User: The target is a DUF3572 domain-containing protein from Pseudorhodoplanes sp.

Target sequence: MLLGDLIRKFDDGNAALEALMSLNDLALVTRVEAAARENELPVGEYAARATRRYIDQASDEDWLTLIGQMARVTDPAEYFLRQALAQALAGKFG

Starting nanobody sequence: DVQLQESGGGLVQAGGSLRLSCAASGSIPGFLVTGWWRQAPGKEREFVARITIYGFIKLADSVKGRFTISIDSAENTLALQMNRLKPEDTAVYYCFAIDSGIYWGQGTQVTVSS

The predicted pose of the binder on its target:
């Protein structure tokens, strides 16, 4: 199964929420929940939009960096999700 | 292992059209990004077009309005429709895909004669 097939499931806000919760990172979940409320979105929808924006708007340099880091981690899908959420929390979510 | 194979290259006169195709051992709609780069003799590889898993398309400025990128899910192919070709479009065209890594095809030659 391609990583893209796994990540495409995040178009569904429920699946995105489940993926976020599976990271077992209460601090991240708390930050994402606060940002979602500020943007008047359910947490799962916020996460789904963060992933979509990250994929659609990443530059070629962003992709090279991401791929290099994903090759060094145990769980590339988890790493990808964390990066997409981190970018959204930094205010790149428009 | 992802394998990519381009087809559709050839010789065409300026102003003409070509359609490139890229087939893959994996499901093309399932890659995070698919697209095309090209390399002319003596030059560095340059970006041409890409399409994301969500359908967002980016084209290089030099090909906007002339080239169209698309995915045919039924045939599992990525396509590049190239219209109003110029001699400057002469290059080896490479299909690429991004997922857990970057994957490249072997390239197909496009030659545009004046």
């Amino acid at each position: 199964m391609l990583l893209g097939d796994l990540i495409r499931k995040f178009d569904d806000g429920n699946a995105a929420l489940e993926a976020l919760m599976s990271l077992n990172d209460l601090a991240l979940v708390t930050r994402v929940e606060a940002a979602a409320r500020e943007n008047e979105l359910p947490v799962g929808e916020y996460a789904a939009r963060a992933t979509r924006r990250y994929i659609d708007q990443a530059s070629d340099e962003d992709w090279l960096t991401l791929i290099g880091q994903m090759a060094r981690v145990t769980d590339p899908a988890e790493y990808f999700l964390r990066q997409a959420l981190a970018q959204a929390l930094a205010g790149k979510f428009g | 292992d992802v394998q990519l194979q381009e087809s559709g290259g050839g010789l065409v006169q300026a102003g003409g059209s070509l359609r490139l195709s890229c087939a893959a051992s994996g499901s093309i709609p399932g890659f995070l990004v698919t697209g095309w780069w090209r390399q002319a003799p003596g030059k560095e590889r340059e970006f041409v077009a890409r399409i994301t898993i969500y359908g967002f398309i980016k084209l290089a400025d030099s090909v906007k309005g002339r080239f169209t990128i698309s995915i045919d899910s039924a045939e599992n192919t990525l396509a590049l429709q190239m219209n109003r070709l110029k001699p400057e479009d002469t290059a080896v065209y490479y299909c690429f895909a991004i997922d857990s890594g970057i994957y490249w095809g072997q390239g197909t030659q496009v030659t545009v004669s004046s």

All structures and outcomes here are computed predictions, not measurements.

The nanobody's Y54, in CDR2, lies against target D11, R52, I55 and D56. Is Y54→D predicted to favour binding or disfavour it?

Advisor: It strongly disfavours predicted binding, and no reliable pose emerges. Aspartate probably loses the ring's packing while bringing negative charge near target D11 and D56. The starting design remains the reference, the best so far.

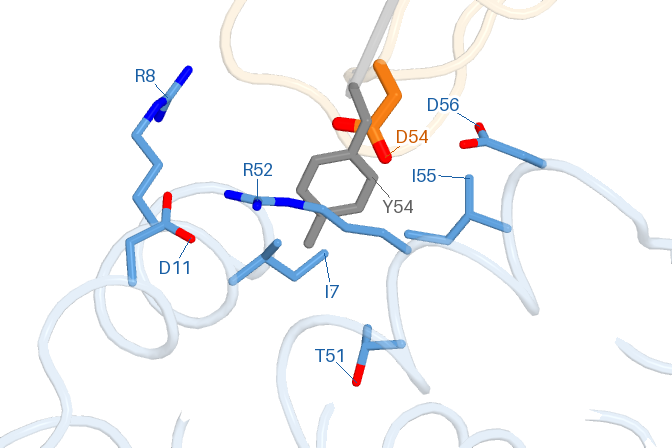
Y54→D near target D11, R52, I55 and D56, with the old side chain gray, the new one orange and target residues blue. Here and below, any dashes link polar atoms that lie close in one sampled model; the discussion ignores those that don't recur across predictions.

User: G101, in CDR3, grazes target I67. Would you expect G101→S to loosen the binder's hold?

Advisor: No, the predicted hold is about the same, so the mutation is not kept. Serine also grazes I67, and binder I53 gains a backbone hydrogen bond to target R8. A small neutral side chain seems tolerable here.

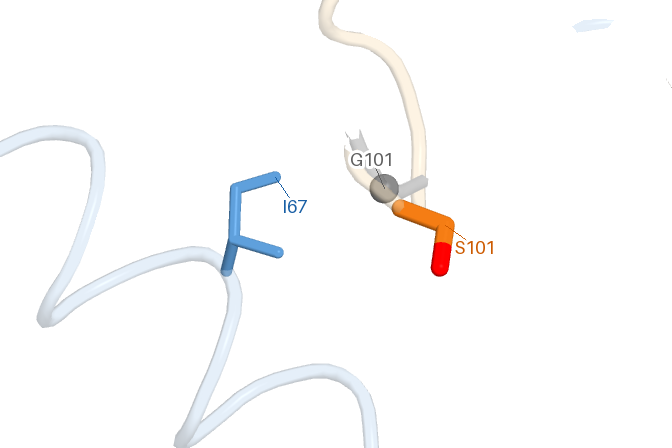
G101→S beside target I67.

User: L32, in CDR1, nestles among target L3, G4, I7, I55 and W63. Does L32→H leave predicted affinity intact?

Advisor: No, predicted affinity drops sharply, and the binder cannot be placed with confidence. A polar ring likely suits this hydrophobic patch poorly.

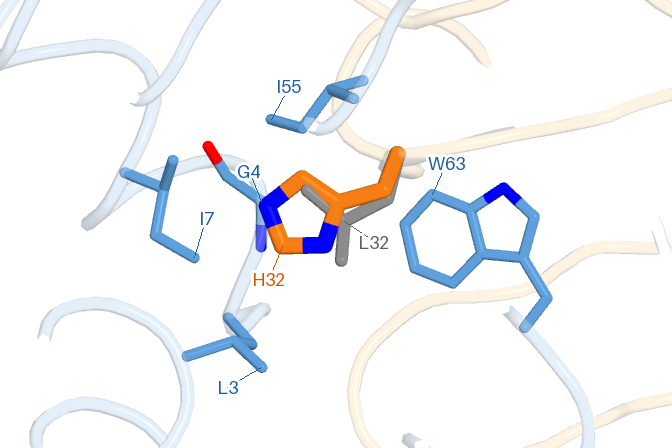
L32→H laid onto the reference pose, among target L3, I7, I55 and W63.

User: I98, in CDR3, contacts target W63 and I67. How does I98→M alter recognition of the target?

Advisor: Predicted recognition improves greatly, and this variant becomes the reference. M98 keeps both contacts and adds target L66 and M70, probably because its longer, unbranched chain reaches further along the helix.

The pose also shifts. Binder L32 trades target G4, I7 and W63 for F80, binder V33 meets target I55, and the nanobody's framework W37 meets target I67.

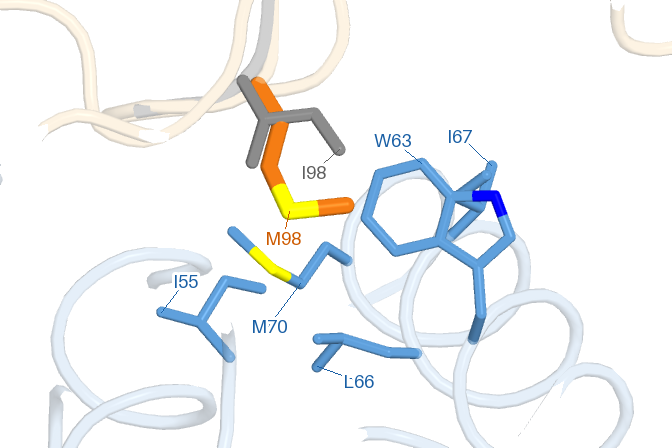
I98→M near target W63, L66, I67 and M70, with the old binder laid onto the new pose.

User: S100, in CDR3, brushes target M1, L2, L3, P76 and A77. Would S100→Y be expected to bind any differently from the reference?

Advisor: Yes, far more weakly in the prediction, with no dependable pose. A rigid aromatic ring may be hard to fit between the target's N-terminus and its P76 region.

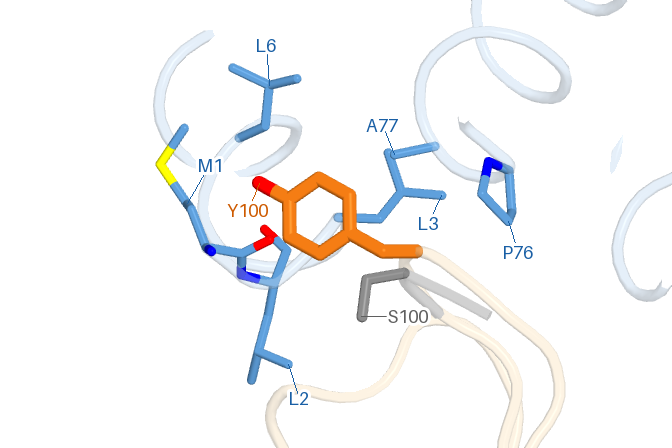
S100→Y laid onto the reference pose, near target M1, L2, L3 and P76.

User: Binder G101 now skims target P76. Does G101→K favour or disfavour modelled binding?

Advisor: It heavily disfavours modelled binding and leaves the pose uncertain. Since serine is tolerated in the starting design, lysine's length or charge is a likelier cause than simply losing glycine.

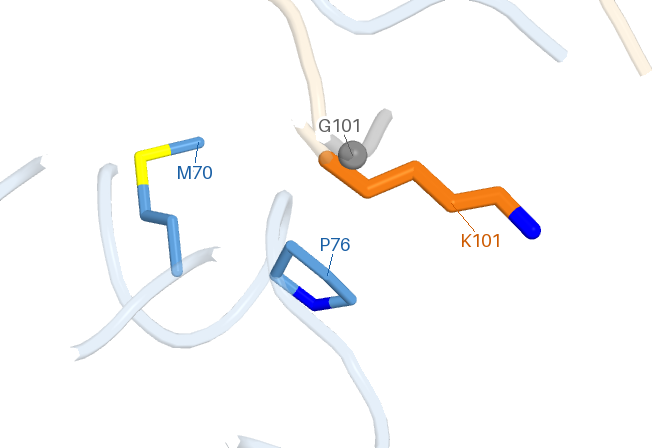
G101→K laid onto the reference pose, near target M70 and P76.

User: Back at binder S100, lightly touching the target's N-terminus, would you expect S100→L to loosen the hold?

Advisor: Yes, the predicted hold loosens greatly, and no convincing complex appears. Branched leucine, like tyrosine, may crowd this spot despite the hydrophobic neighbours.

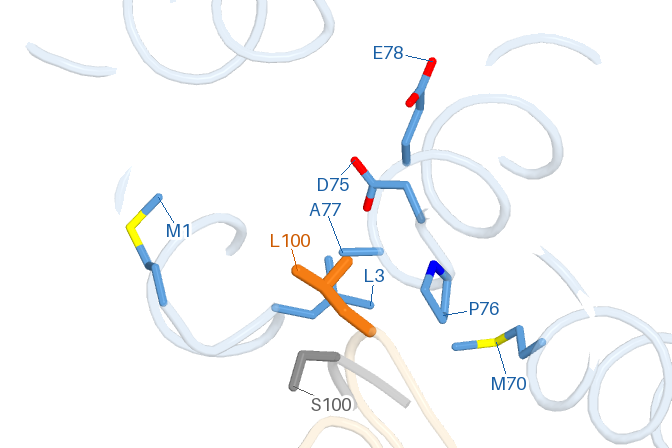
S100→L laid onto the reference pose, near target M1, L3, P76 and A77.

User: At that same serine, does S100→K leave computed affinity intact?

Advisor: Yes, computed affinity is essentially intact, and the reference stands. Lysine only brushes target M1, L3, P76 and A77. Its flexible chain can perhaps bend toward solvent, so length alone does not seem to be the obstacle.

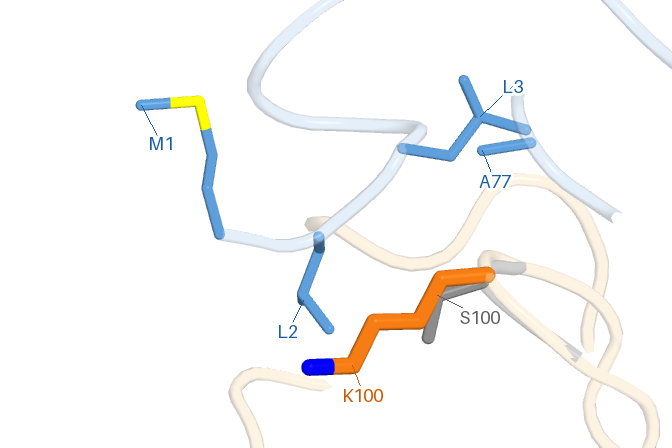
S100→K beside target M1, L2, L3 and A77.

User: V33, in CDR1, rests against target I55 and W63. How does V33→P alter recognition?

Advisor: Predicted recognition worsens severely, without a trustworthy pose. Proline removes a backbone hydrogen-bond donor and restricts the chain, which could distort CDR1.

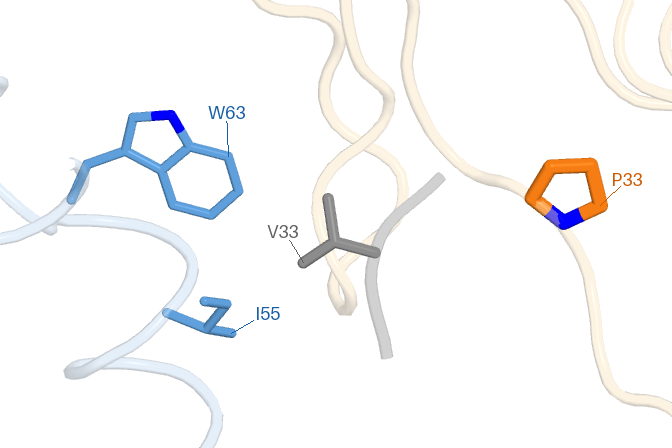
V33→P laid onto the reference pose, beside target I55 and W63.

User: Binder L32 now contacts target L3, I55 and F80. Would L32→M change predicted binding?

Advisor: Yes, predicted binding is much weaker, and the placement is unresolved. With histidine also faring badly, this site may need leucine's branched shape as well as its hydrophobicity.

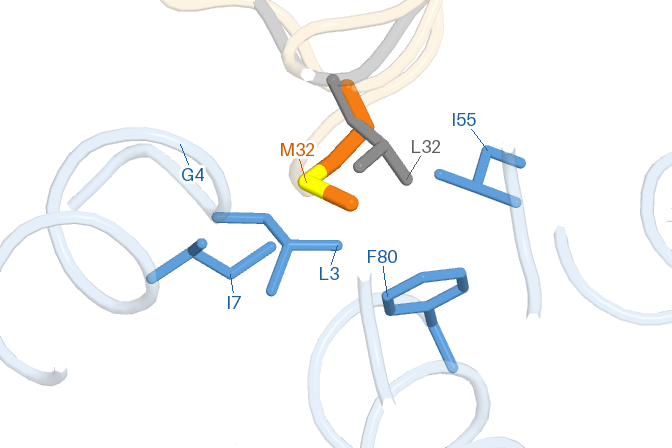
L32→M laid onto the reference pose, among target L3, I55 and F80.

User: G30, in CDR1, makes glancing contact with target G4, D5 and R8. Is G30→S expected to favour binding or disfavour it?

Advisor: It favours predicted binding, and S30 joins M98 in the reference. Serine lightly touches the same residues plus target L2, so contacts hardly explain the gain. It may steady the loop.

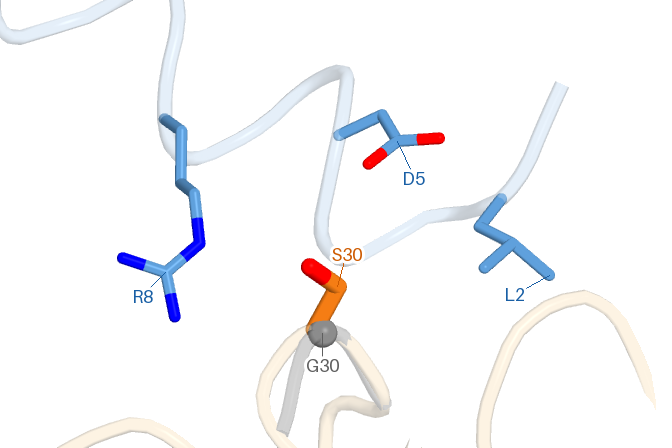
G30→S near target L2, D5 and R8.

User: With S30 in place, binder G101 still skims target P76. Would you expect G101→K to loosen this reference's hold?

Advisor: Yes, the modelled hold again loosens greatly. Lysine merely grazes target I67. Binder L32 and V33 lose target I55, and binder W37 loses I67. That lost packing apparently outweighs gains elsewhere, including a salt bridge from binder R50 to target D60.

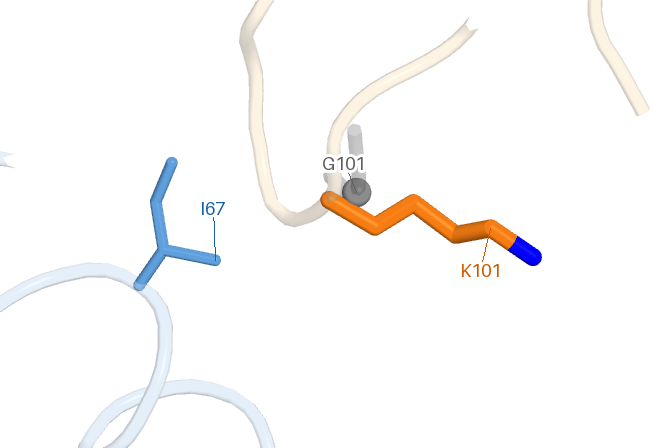
G101→K near target I67, with the old binder laid onto the new pose.

User: Binder Y54 now hydrogen-bonds to target T51 and lies against it, R52, I55 and D56. Does Y54→W leave predicted affinity intact?

Advisor: No, predicted affinity falls steeply. Tryptophan reaches target I7 but gives up the T51 hydrogen bond and the D56 contact, and binder T52 loses its hydrogen bond to D56. Tyrosine seems to combine ring size and polarity in a way neither tryptophan nor aspartate matches.

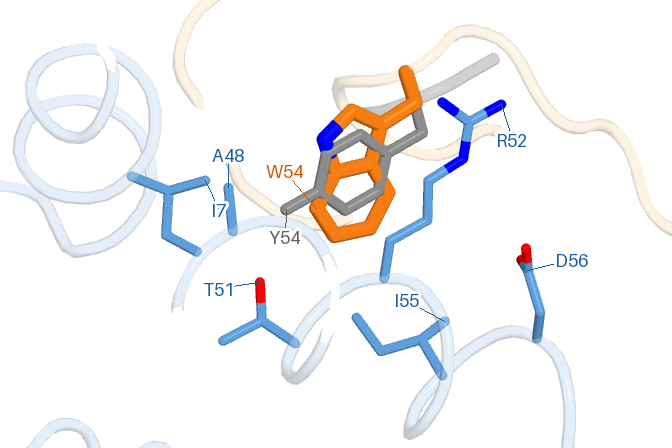
Y54→W among target I7, T51, R52, I55 and D56.

User: Binder S100 now brushes target M1, L3 and P76. How does S100→Y alter recognition in this background?

Advisor: Computed recognition again worsens greatly. Tyrosine does settle against target L2, L3 and P76, but binder L32 and V33 lose target I55, and binder W37 loses target I67. Accommodating the ring probably displaces more valuable contacts.

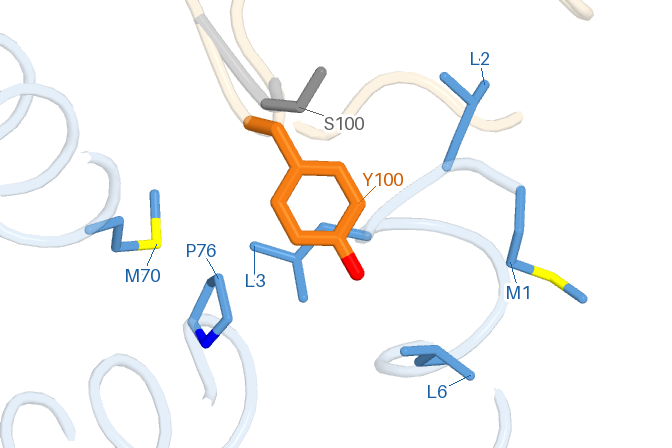
S100→Y near target L2, L3 and P76, with the old binder laid onto the new pose.

User: I102, in CDR3, sits against target I67, M70 and A71. Would I102→L be predicted to bind any differently?

Advisor: Yes, it is predicted to bind far more weakly, with no reliable pose. The two side chains are the same size, so the position of the branch may matter for fit or loop shape.

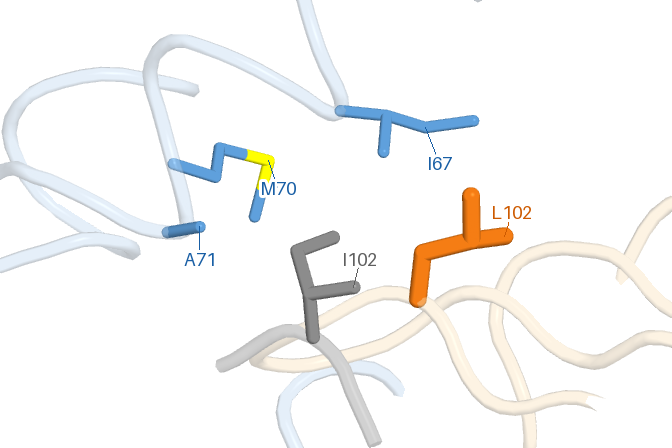
I102→L beside target I67, M70 and A71.

User: Binder M98 spans target W63, L66, I67 and M70. Does the reversal M98→I favour or disfavour predicted binding?

Advisor: It strongly disfavours predicted binding. Isoleucine retains only W63 and I67, while binder L32 loses target I55 and F80. This supports the idea that methionine's reach matters, even with S30 present.

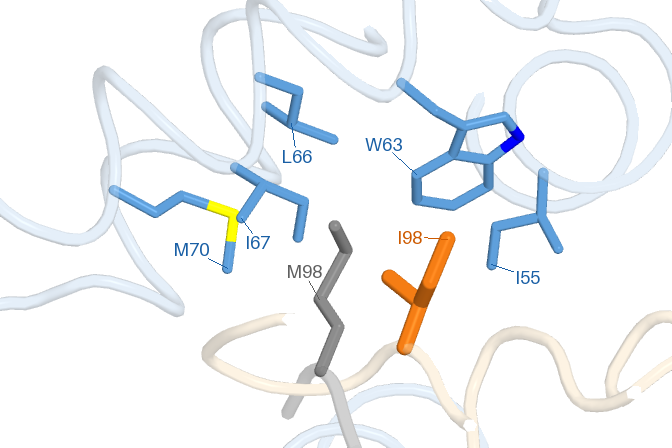
M98→I beside target W63, L66, I67 and M70.

User: S27, in CDR1, just reaches target L2. Would you expect S27→R to loosen the hold?

Advisor: Yes, the predicted hold is much looser. Arginine still grazes L2, and binder F96 loses contact with target I67. These small changes do not explain so large a drop.

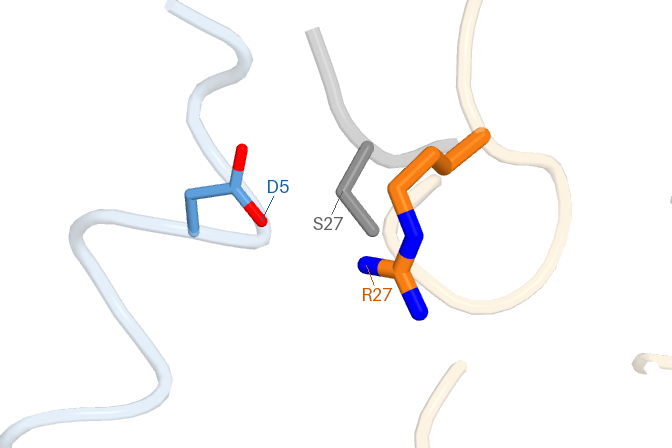
S27→R near target D5.

User: Returning to binder G101, at the edge of target P76, does G101→E leave modelled affinity intact?

Advisor: No, modelled affinity drops sharply. Glutamate finds no steady partner, and as with lysine, binder L32 and V33 lose target I55 while binder W37 loses target I67. Both charges fare badly, suggesting that long, charged side chains disturb the binder's seating whatever their sign.

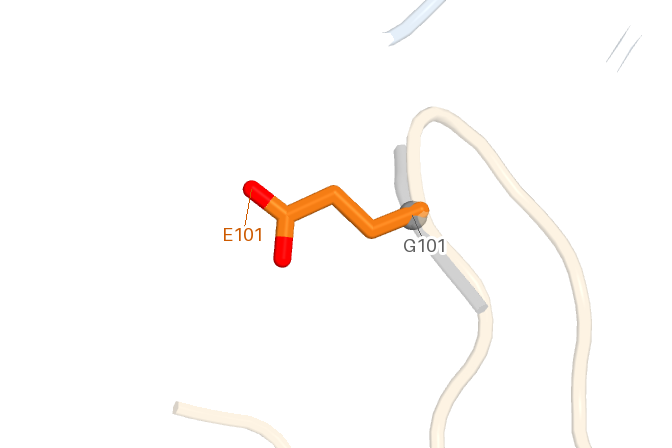
G101→E with the old binder laid onto the new pose and no target residue close enough to draw.

User: I53, in CDR2, leans on target G4 and R8. How does I53→W alter recognition?

Advisor: Predicted recognition is far worse, and no credible pose is found. Tryptophan is probably too bulky to sit so close to this target helix.

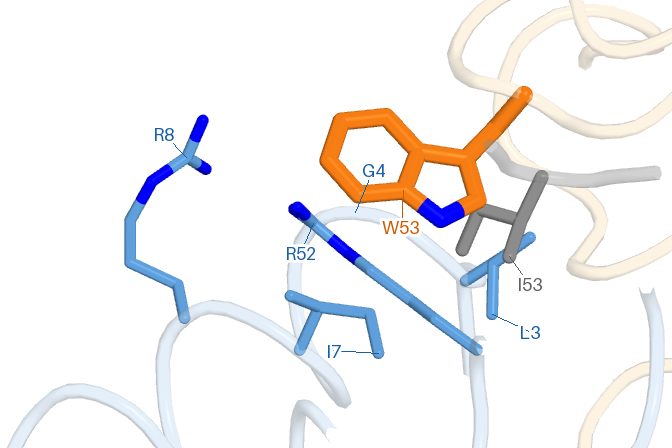
I53→W near target G4, I7, R8 and R52.

User: Which design comes out best overall?

Advisor: The G30→S/I98→M variant. It is predicted to bind far better than the starting design, though confidence in its interface is only moderate.

Final sequence: DVQLQESGGGLVQAGGSLRLSCAASGSIPSFLVTGWWRQAPGKEREFVARITIYGFIKLADSVKGRFTISIDSAENTLALQMNRLKPEDTAVYYCFAMDSGIYWGQGTQVTVSS

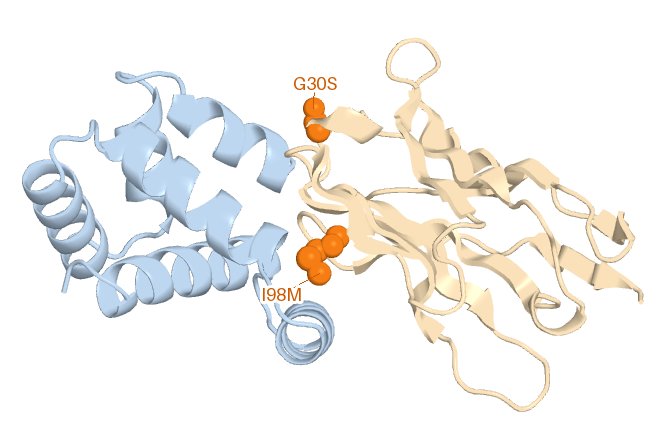
The whole final complex, with the target pale blue, the binder pale orange and the mutated side chains S30 and M98 as orange spheres.

User: What does this target want from a binder?

Advisor: The predictions favour closely fitted hydrophobic side chains on its helices. In CDR3, that means methionine at 98 and isoleucine at 102, which with binder W37 and F96 cover the target face from W63 to A71. In CDR1, leucine at 32 and valine at 33 meet target I55, and serine is preferred to glycine at 30.

Polar contacts border this core. Binder Y54 hydrogen-bonds to target T51, binder T52 to target D56, and binder D99 to the backbone of target L3 and G4, while binder K58 forms a salt bridge with target D60. Of these, only position 54 is varied, and tyrosine is preferred there.

The predictions disfavour long charged residues at binder position 101, tyrosine or leucine at 100, tryptophan at 53, proline at 33 and arginine at 27. Even conservative swaps at 32 and 102 fare badly, and a new local contact seems worth little if it pulls the binder away from target I55 and I67.